The surface this binder covers is mostly helical and chemically mixed: a patch of leucines sits among lysines and acidic residues, with a tyrosine and a tryptophan also within reach. It belongs to the target, a HAD family hydrolase from Nostocaceae, a family of cyanobacteria. The binder is a 68-residue minibinder that meets it mainly through its first and third helices. Every structure here is computed, and the effect of each sequence change is inferred from how favorably a structure prediction model rates the interface; nothing is measured, and whether any of these designs really binds is unknown.

Target sequence: MVGVIFDLDGTLWNISSVCANAWNQAIKVANIPRIPITEDDINRVSGLPFIECIKKIFPDIAEENIDKLSLLIEDCEKQEIKTRGGTLYKGVSEYLDILSAQFSLFLVSNCEYWYLQVFLSMPLNSSNSSKTFGDIFLDSECFGRTQKPKAENIIAICQRNNLTNAVYIGDTESDRLAAMRAGVDFIHASYGFGDIESANIKSAASFCEVADMLLHKY
Starting binder sequence: MRADGFTREELRRAMLAVLKGDDDEGARALAPYLRARLDDESPDMRRAVRRFIRAFAKRGVDLEELAR

The two are predicted to dock like this:
């Protein structure tokens, strides 16, 4: 059976506005003088492990303040994301349900463990609460649990699920490189946050196109 | 995993309150409870405790020595 492995942020849903709001609450609590964090700031670091996001958004932060800020941001994010969640890209709920009938579906993300659990707990369809994303995905892995690079987490998902053929779906150049290092196929979700300028990759302008490519190619 | 007199959520809230106030004495009071969570089954809890300990170590408050 073909395994389909998805990234989360920028591929299945967008949480940039919710995160920007949470990060702005955290900098106020921490008394950090900074212009407000924008959705674009969050988008530019989307897909990186949490501490790397902090270092990029706060490039002048003193090393002694990183741990404090990370705890404050995490608290604000937990409240905002558990309450509001993200915005699914068009077609994600419908097409994941369809794809789950033909493929084994998995998640691999550079996110924190709690964040992955929140996503998995959410209803697949907001009007039908009997099925969650956790019911759709057979297995998942994240940087927050393993502290390992995305490529190693993709390999781990493939090995523990006995996948001999797999494709990774992601929106950034880092995703493409992770898939290459893991020895799996790659489809670029160009509707996400990153640009990939290679002519030799398969690119989808919508989640509907991702699903169409999977159903016709695999 | 056994609670050490705090639930995970209770300890997390106490840690955040102490952290927001830069409360060195409050941090020292939490130290005995932090030790029990260094091996917590939750990776989020393990990481939060380690970050908390490091945050106060950077202020000159050695919580690992106090957590016995």
């Amino acid at each position: 059976m073909v395994g389909v492995i998805f990234d989360l942020d920028g591929t299945l849903w967008n949480i940039s506005s919710v995160c920007a709001n949470a990060w702005n609450q955290a900098i106020k609590v921490a008394n950090i003088p900074r212009i407000p964090i924008t959705e674009d700031d969050i988008n530019r670091v989307s897909g990186l492990p949490f501490i790397e996001c902090i270092k990029k958004i706060f490039p002048d932060i003193a090393e002694e303040n990183i741990d404090k800020l990370s705890l404050l941001i995490e608290d604000c994010e937990k409240q905002e994301i558990k309450t509001r969640g993200g915005t699914l890209y068009k077609g994600v709920s419908e097409y994941l349900d369809i794809l789950s009938a033909q493929f084994s579906l998995f998640l691999v993300s550079n996110c924190e463990y709690w964040y992955l659990q929140v996503f998995l707990s959410m209803p697949l369809n907001s009007s039908n609460s009997s099925k969650t994303f956790g019911d759709i995905f057979l297995d998942s892995e994240c940087f927050g649990r393993t502290q390992k690079p995305k490529a190693e987490n993709i390999i781990a998902i493939c090995q523990r699920n006995n996948l001999t053929n797999a494709v990774y779906i992601g929106d950034t150049e880092s995703d493409r490189l992770a898939a290459m290092r893991a020895g799996v196929d790659f489809i670029h979700a160009s509707y996400g946050f990153g640009d990939i300028e290679s002519a030799n990759i398969k690119s989808a302008a919508s989640f509907c196109e991702v699903a169409d490519m999977l159903l016709h190619k695999y | 995993m056994r609670a050490d007199g705090f639930t995970r959520e209770e300890l997390r809230r106490a840690m955040l309150a102490v952290l927001k106030g830069d409360d060195d004495e409050g941090a020292r009071a939490l130290a005995p409870y932090l030790r029990a969570r260094l091996d917590d089954e939750s990776p989020d809890m393990r990481r939060a405790v380690r970050r908390f300990i490091r945050a106060f170590a950077k202020r000159g408050v050695d919580l690992e020595e106090l957590a016995r």

On the binder's helix 1, Leu19 lies against the target's Lys68, Leu71 and Leu72, and Lys20 touches Val29 and Leu72. Just after it, Asp22 forms a salt bridge with Lys68. On helix 3, Pro43 and Asp44 meet the target's Tyr113, Arg47 pairs with Glu112, Arg51 reaches the leucine patch, and Arg54 pairs with Asp67. Each mutant below is compared with the working design, the best version so far.

We begin on helix 3 with R51K. Once this mutation is made, the predicted interaction with the target is severely undermined, so the starting sequence remains the working design. Arg51 touches the target's Ile51, Asp67, Ser70 and Leu71; with lysine there, the model no longer settles on a placement for the binder. Both side chains are positively charged, so charge alone is probably not enough, and arginine's larger head group may matter.

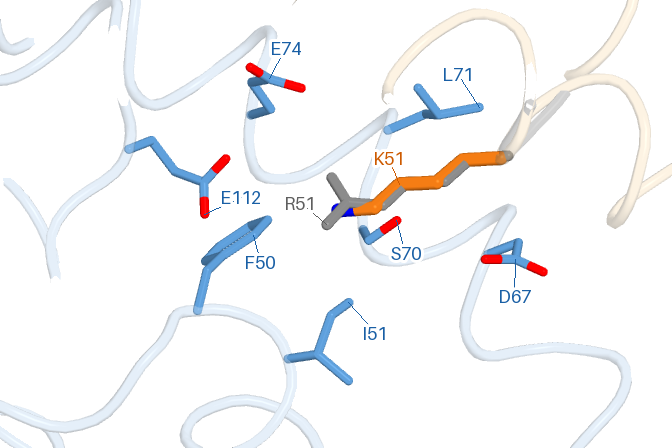
R51K laid onto the earlier design's pose, with the old side chain in gray, the new one in orange and target residues, including Ile51, Asp67 and Leu71, in blue. Only one of the repeated predictions is pictured each time, with dashes for its possible hydrogen bonds; the text goes by what most predictions agree on, which may be fewer bonds.

Next comes L19W, on helix 1. The binder bearing this mutation is predicted to stick to the target far worse than the working design, which stays unchanged. Leu19 nestles against the target's Lys68, Leu71 and Leu72, whereas the tryptophan mutant has no reliable predicted pose. Tryptophan is much larger than leucine, so a likely reason is lack of room.

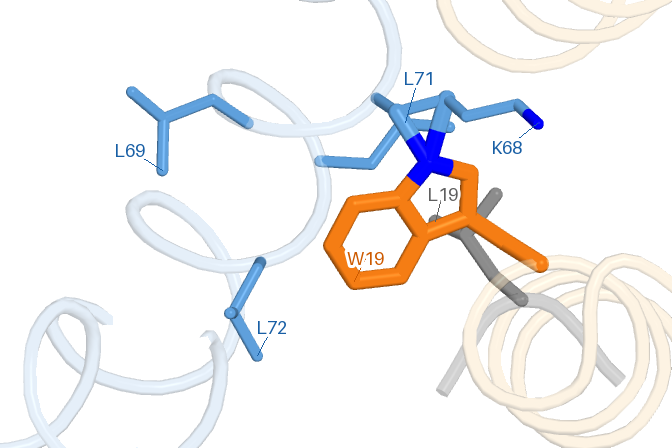
L19W, drawn with the target's Lys68, Leu69, Leu71 and Leu72.

The same position is now changed to tyrosine, L19Y. Its status: predicted affinity greatly diminished versus the working design, which again carries on. The contacts at stake are those with the target's Lys68, Leu71 and Leu72, and once more the model cannot place the binder with confidence. Tyrosine is also bulkier than leucine, which fits the inference that space is short here.

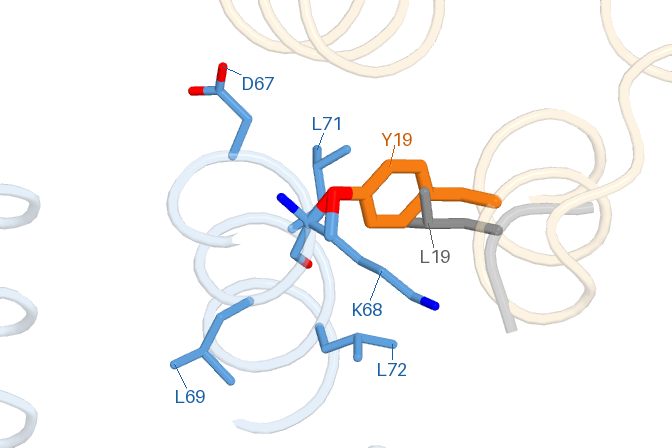
L19Y, drawn with target residues Asp67, Lys68, Leu71 and Leu72 among others.

On helix 3, consider A55D. We score this mutant, and the computed verdict is strongly detrimental; the working design is kept. Ala55 is a small residue resting against the target's Lys68. An aspartate might be expected to welcome a lysine neighbor, yet the predicted complex loses its defined pose. Perhaps the larger, charged side chain is poorly accommodated where alanine fits.

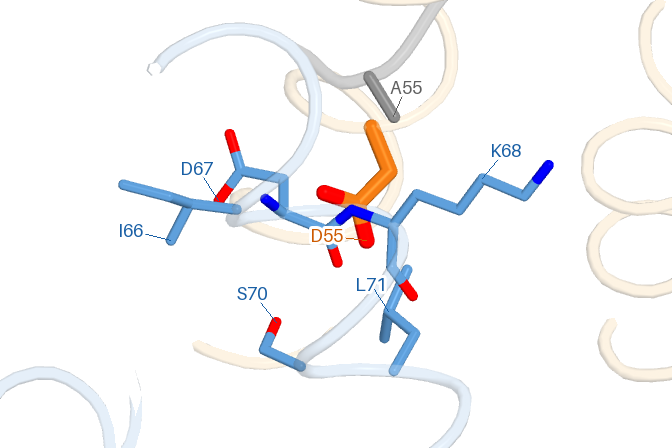
A55D laid onto the earlier design's pose, near the target's Asp67, Lys68 and Leu71.

Back on helix 1, position 19 receives valine: L19V. Bearing this substitution, the binder is predicted to bind the target more strongly, and the mutation is carried forward. Val19 keeps its contact with the target's Lys68 but gives up Leu71 and Leu72, while the binder's neighboring Leu16 now touches Leu71. Valine is smaller than leucine, so the gain is consistent with a tight space that also disfavors tryptophan and tyrosine.

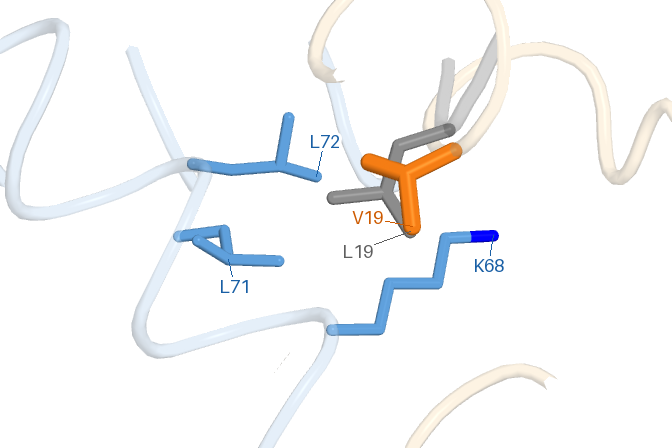
L19V, drawn with the target's Lys68, Leu71 and Leu72.

One residue along is K20L. If we introduce it, what we should see is tighter predicted binding, so the working design now holds both L19V and K20L. Lys20 contacts the target's Val29; Leu20 contacts Leu72 instead, and the binder's Leu16 also reaches Leu72. Not every change looks helpful, since Glu9 comes near the like-charged Asp75 and Arg51 loses Phe50. The likely benefit is a nonpolar side chain meeting a nonpolar leucine.

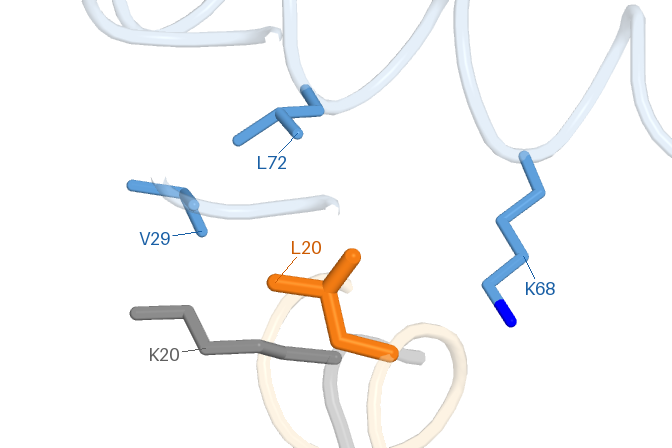
K20L, drawn with the target's Val29, Lys68 and Leu72.

Position 55 on helix 3 is changed again, this time by A55R. Once the mutation is made, the modelled interaction is badly undermined, and the working design stands. In the current version Ala55 only grazes the target's Asp67. Arginine could in principle pair with that acid, but no dependable pose emerges. Since aspartate fares just as poorly here, the added size is a more plausible culprit than the sign of the charge.

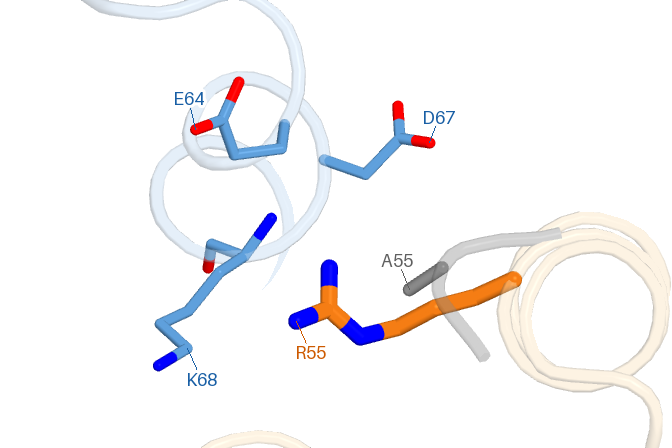
A55R, drawn with the target's Glu64, Asp67 and Lys68.

Near the start of helix 3 lies the mutation D44G. The binder bearing it is expected to stick to the target much worse than the working design, which is retained. Asp44's side chain hydrogen-bonds to the backbone of the target's Tyr113 and Trp114 and touches both residues, although it also sits near the like-charged Glu74 and Glu112. With glycine, the binder's placement becomes uncertain. Glycine has no side chain to make those bonds, which probably outweighs any relief from repulsion.

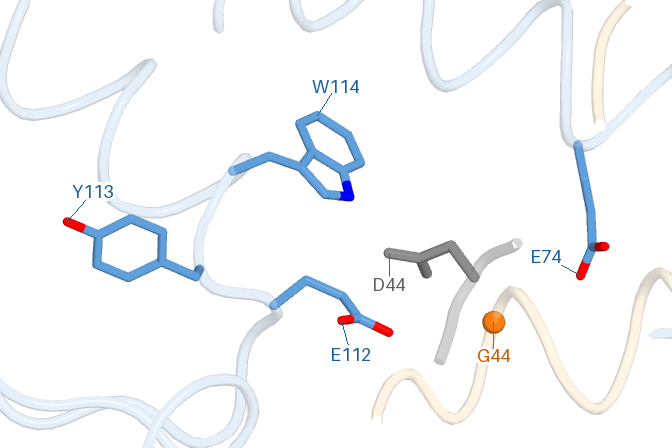
D44G, drawn with the target's Glu74, Glu112, Tyr113 and Trp114.

In the loop after helix 1, we turn to D22F. Its status: predicted affinity diminished versus the working design, so Asp22 stays. Asp22 forms a salt bridge with the target's Lys68; Phe22 still touches that lysine but cannot pair with its charge. Elsewhere, Leu20 gains contact with Val29 and a backbone hydrogen bond to Lys68, and Arg51 regains Phe50, while Asp44 loses its bond to the backbone of Tyr113. The missing charge pairing is the likeliest cost.

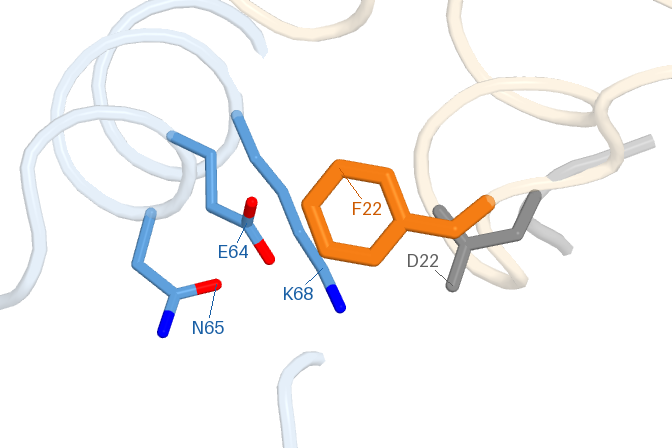
D22F, drawn with the target's Glu64, Asn65 and Lys68.

At the start of helix 3 is P43G. We score the mutant, and the computed verdict is heavily detrimental; proline remains in the working design. Pro43 rests against the target's Tyr113 and Arg145, whereas Gly43 keeps no lasting contact with the target. The binder's Ser42 picks up Tyr113, but this doesn't compensate. Losing the side chain altogether is a reasonable explanation.

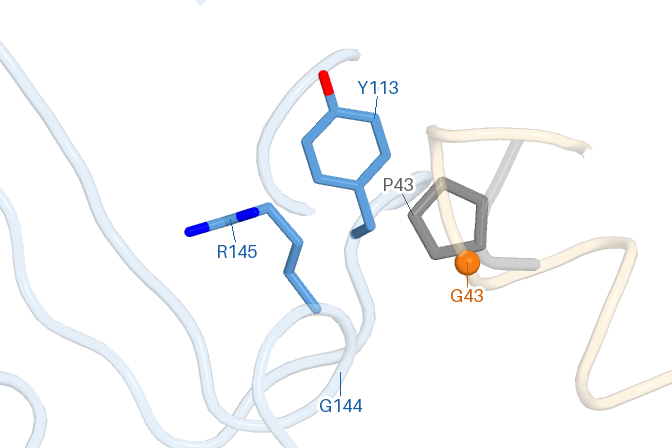
P43G, drawn with the target's Tyr113, Gly144 and Arg145.

Farther along helix 3 is F52I. Bearing this substitution, the binder is predicted to bind the target far less strongly, and the working design is unchanged. Phe52 makes only marginal contact with the target's Leu71. Ile52 touches Asp67, Lys68 and Leu71, but in a different predicted pose, so more contacts at this residue don't mean a better interface. The contacts alone don't explain the drop; the loss of an aromatic ring may have a part in it.

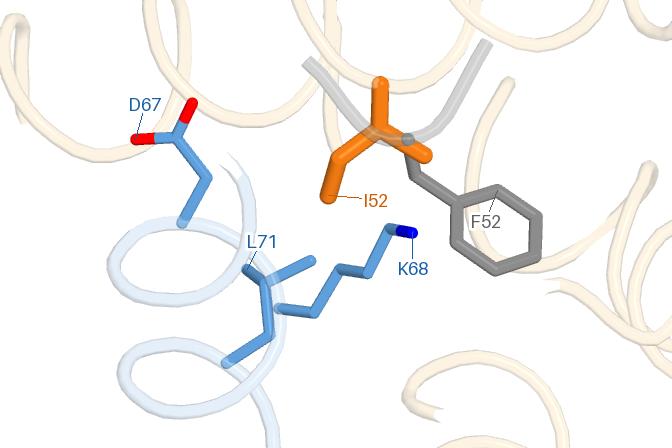
F52I, with the old binder laid onto the new pose and the target's Asp67, Lys68 and Leu71 drawn.

Also on helix 3 is R47Q. If we introduce it, what we should see is tighter predicted binding, and glutamine joins L19V and K20L in the working design. Arg47 forms a salt bridge with the target's Glu112 and hydrogen-bonds to the backbone of Gly144; Gln47 merely skims Gly144 and Gln147. Meanwhile the binder's Arg51 takes up a salt bridge with Glu112 and contacts Phe50, and Phe52 now meets Leu71. Perhaps removing one positive charge leaves Glu112 free to pair with Arg51.

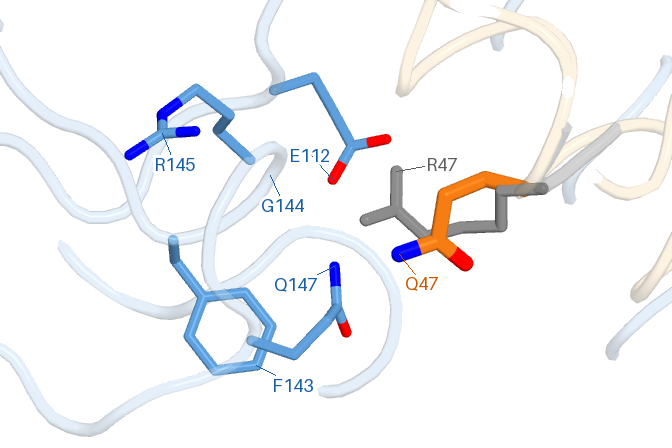
R47Q, drawn with target residues including Glu112, Gly144, Arg145 and Gln147.

The next helix 3 mutation is R54A. Once it is made, the predicted interaction with the target is undermined, and Arg54 is kept. Arg54 both touches the target's Asp67 and forms a salt bridge with it, while Ala54 hardly reaches it. Asp44 also loses its bond to the backbone of Tyr113. A short, uncharged side chain that cannot engage the acid is the probable problem.

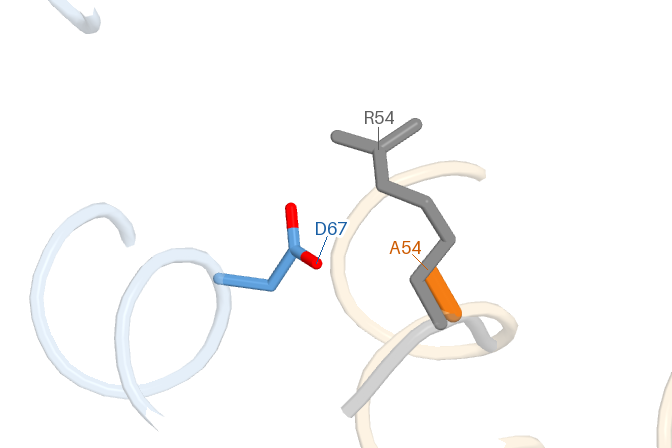
R54A, drawn with the target's Asp67.

The same arginine is then replaced by asparagine, R54N. This binder is predicted to stick to the target about as well as the working design; with no gain, the mutation isn't carried forward. Asn54 gives up the salt bridge but still touches the target's Asp67, and Asp44's bond to the backbone of Tyr113 disappears here too. It seems that a polar side chain in contact with Asp67 can stand in for the full charge.

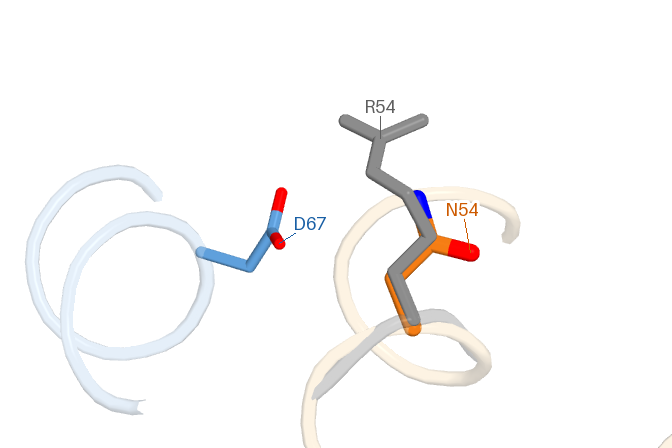
R54N, drawn with the target's Asp67.

Returning to the loop, we meet D22A. Its status: predicted affinity diminished versus the working design, which keeps its aspartate. The salt bridge between Asp22 and the target's Lys68 vanishes, and Ala22 has no stable contact with the target. As with phenylalanine at this position, the likely loss is the negative charge facing a lysine.

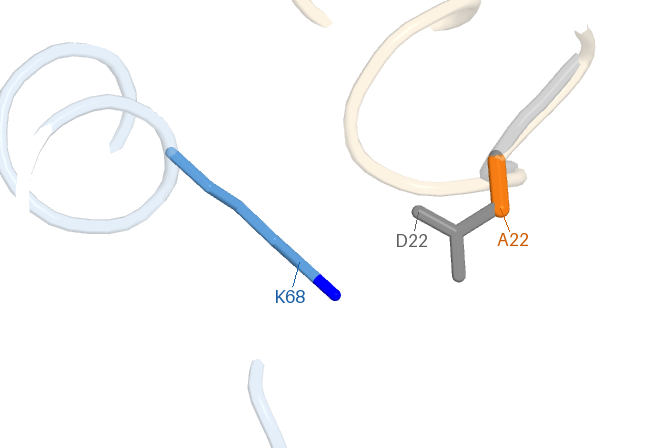
D22A, drawn with the target's Lys68.

Position 47 now changes from glutamine to leucine, Q47L. We score the mutant, and the computed verdict is inconsequential, so Gln47 remains. Leu47 makes fuller contact with the target's Gly144 and Gln147 than glutamine does, but Asp44 loses its bond to the backbone of Tyr113. The extra nonpolar contact may simply be worth little here.

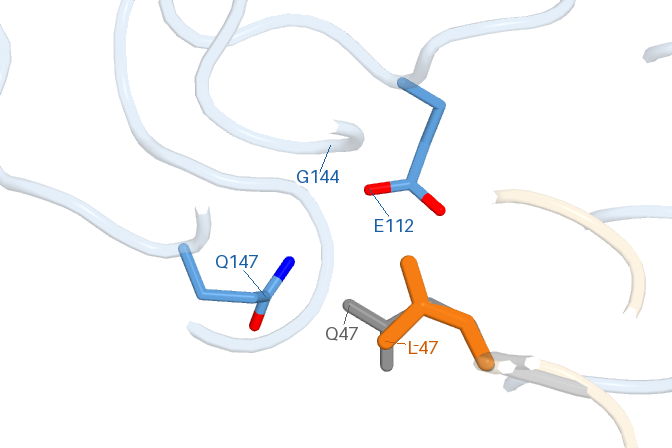
Q47L, drawn with the target's Glu112, Gly144 and Gln147.

At position 43 there is also P43A. Bearing this substitution, the binder is predicted to bind the target far less strongly, and proline stays. Ala43 still touches the target's Tyr113 and Arg145, just as Pro43 does, though Arg51 loses Phe50. These contacts don't account for so large a drop; alanine's smaller size may contribute.

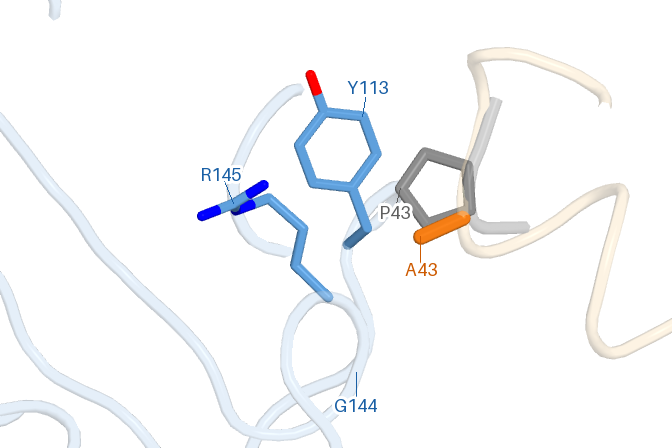
P43A, drawn with the target's Tyr113, Gly144 and Arg145.

The best design overall is therefore the starting sequence with L19V, K20L and R47Q, and it is predicted to be far better than the start.

Final binder sequence: MRADGFTREELRRAMLAVVLGDDDEGARALAPYLRARLDDESPDMRQAVRRFIRAFAKRGVDLEELAR

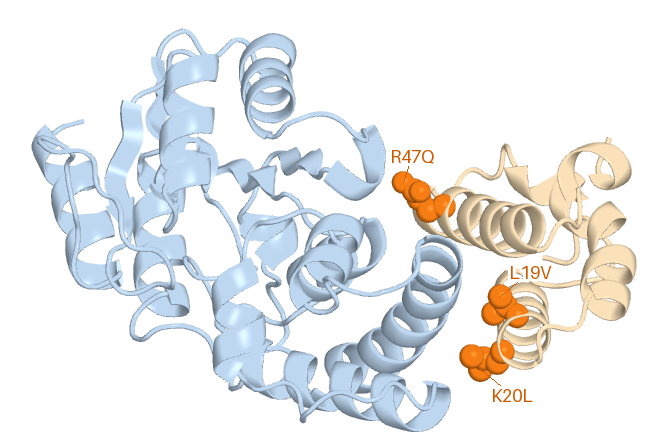
The whole final complex, with the target in pale blue, the binder in pale orange and the side chains changed by L19V, K20L and R47Q as orange spheres.

What does this target want from a binder? On helix 1, the predictions favor a small nonpolar residue at position 19, beside Lys68, and leucine over lysine at position 20, against Leu72. In the loop, they favor an acid at position 22 to pair with Lys68. Helix 3 carries much of the rest: proline at 43 beside Tyr113 and Arg145, aspartate at 44 for the backbone of Tyr113 and Trp114, and arginine at 51, which in the final model pairs with Glu74 and Glu112 while touching Phe50, Ile51, Asp67 and Leu71. Position 54 needs a polar side chain that reaches Asp67, and either arginine or asparagine serves. Position 47 tolerates glutamine or leucine, and glutamine is favored over arginine.

What to avoid is bulky aromatics at 19, large charged residues at 55, and the loss of proline at 43 or phenylalanine at 52, though the contacts leave those last two only partly explained. Leu16 and Lys58 also touch the target in the final model, but neither was varied, so their importance remains open.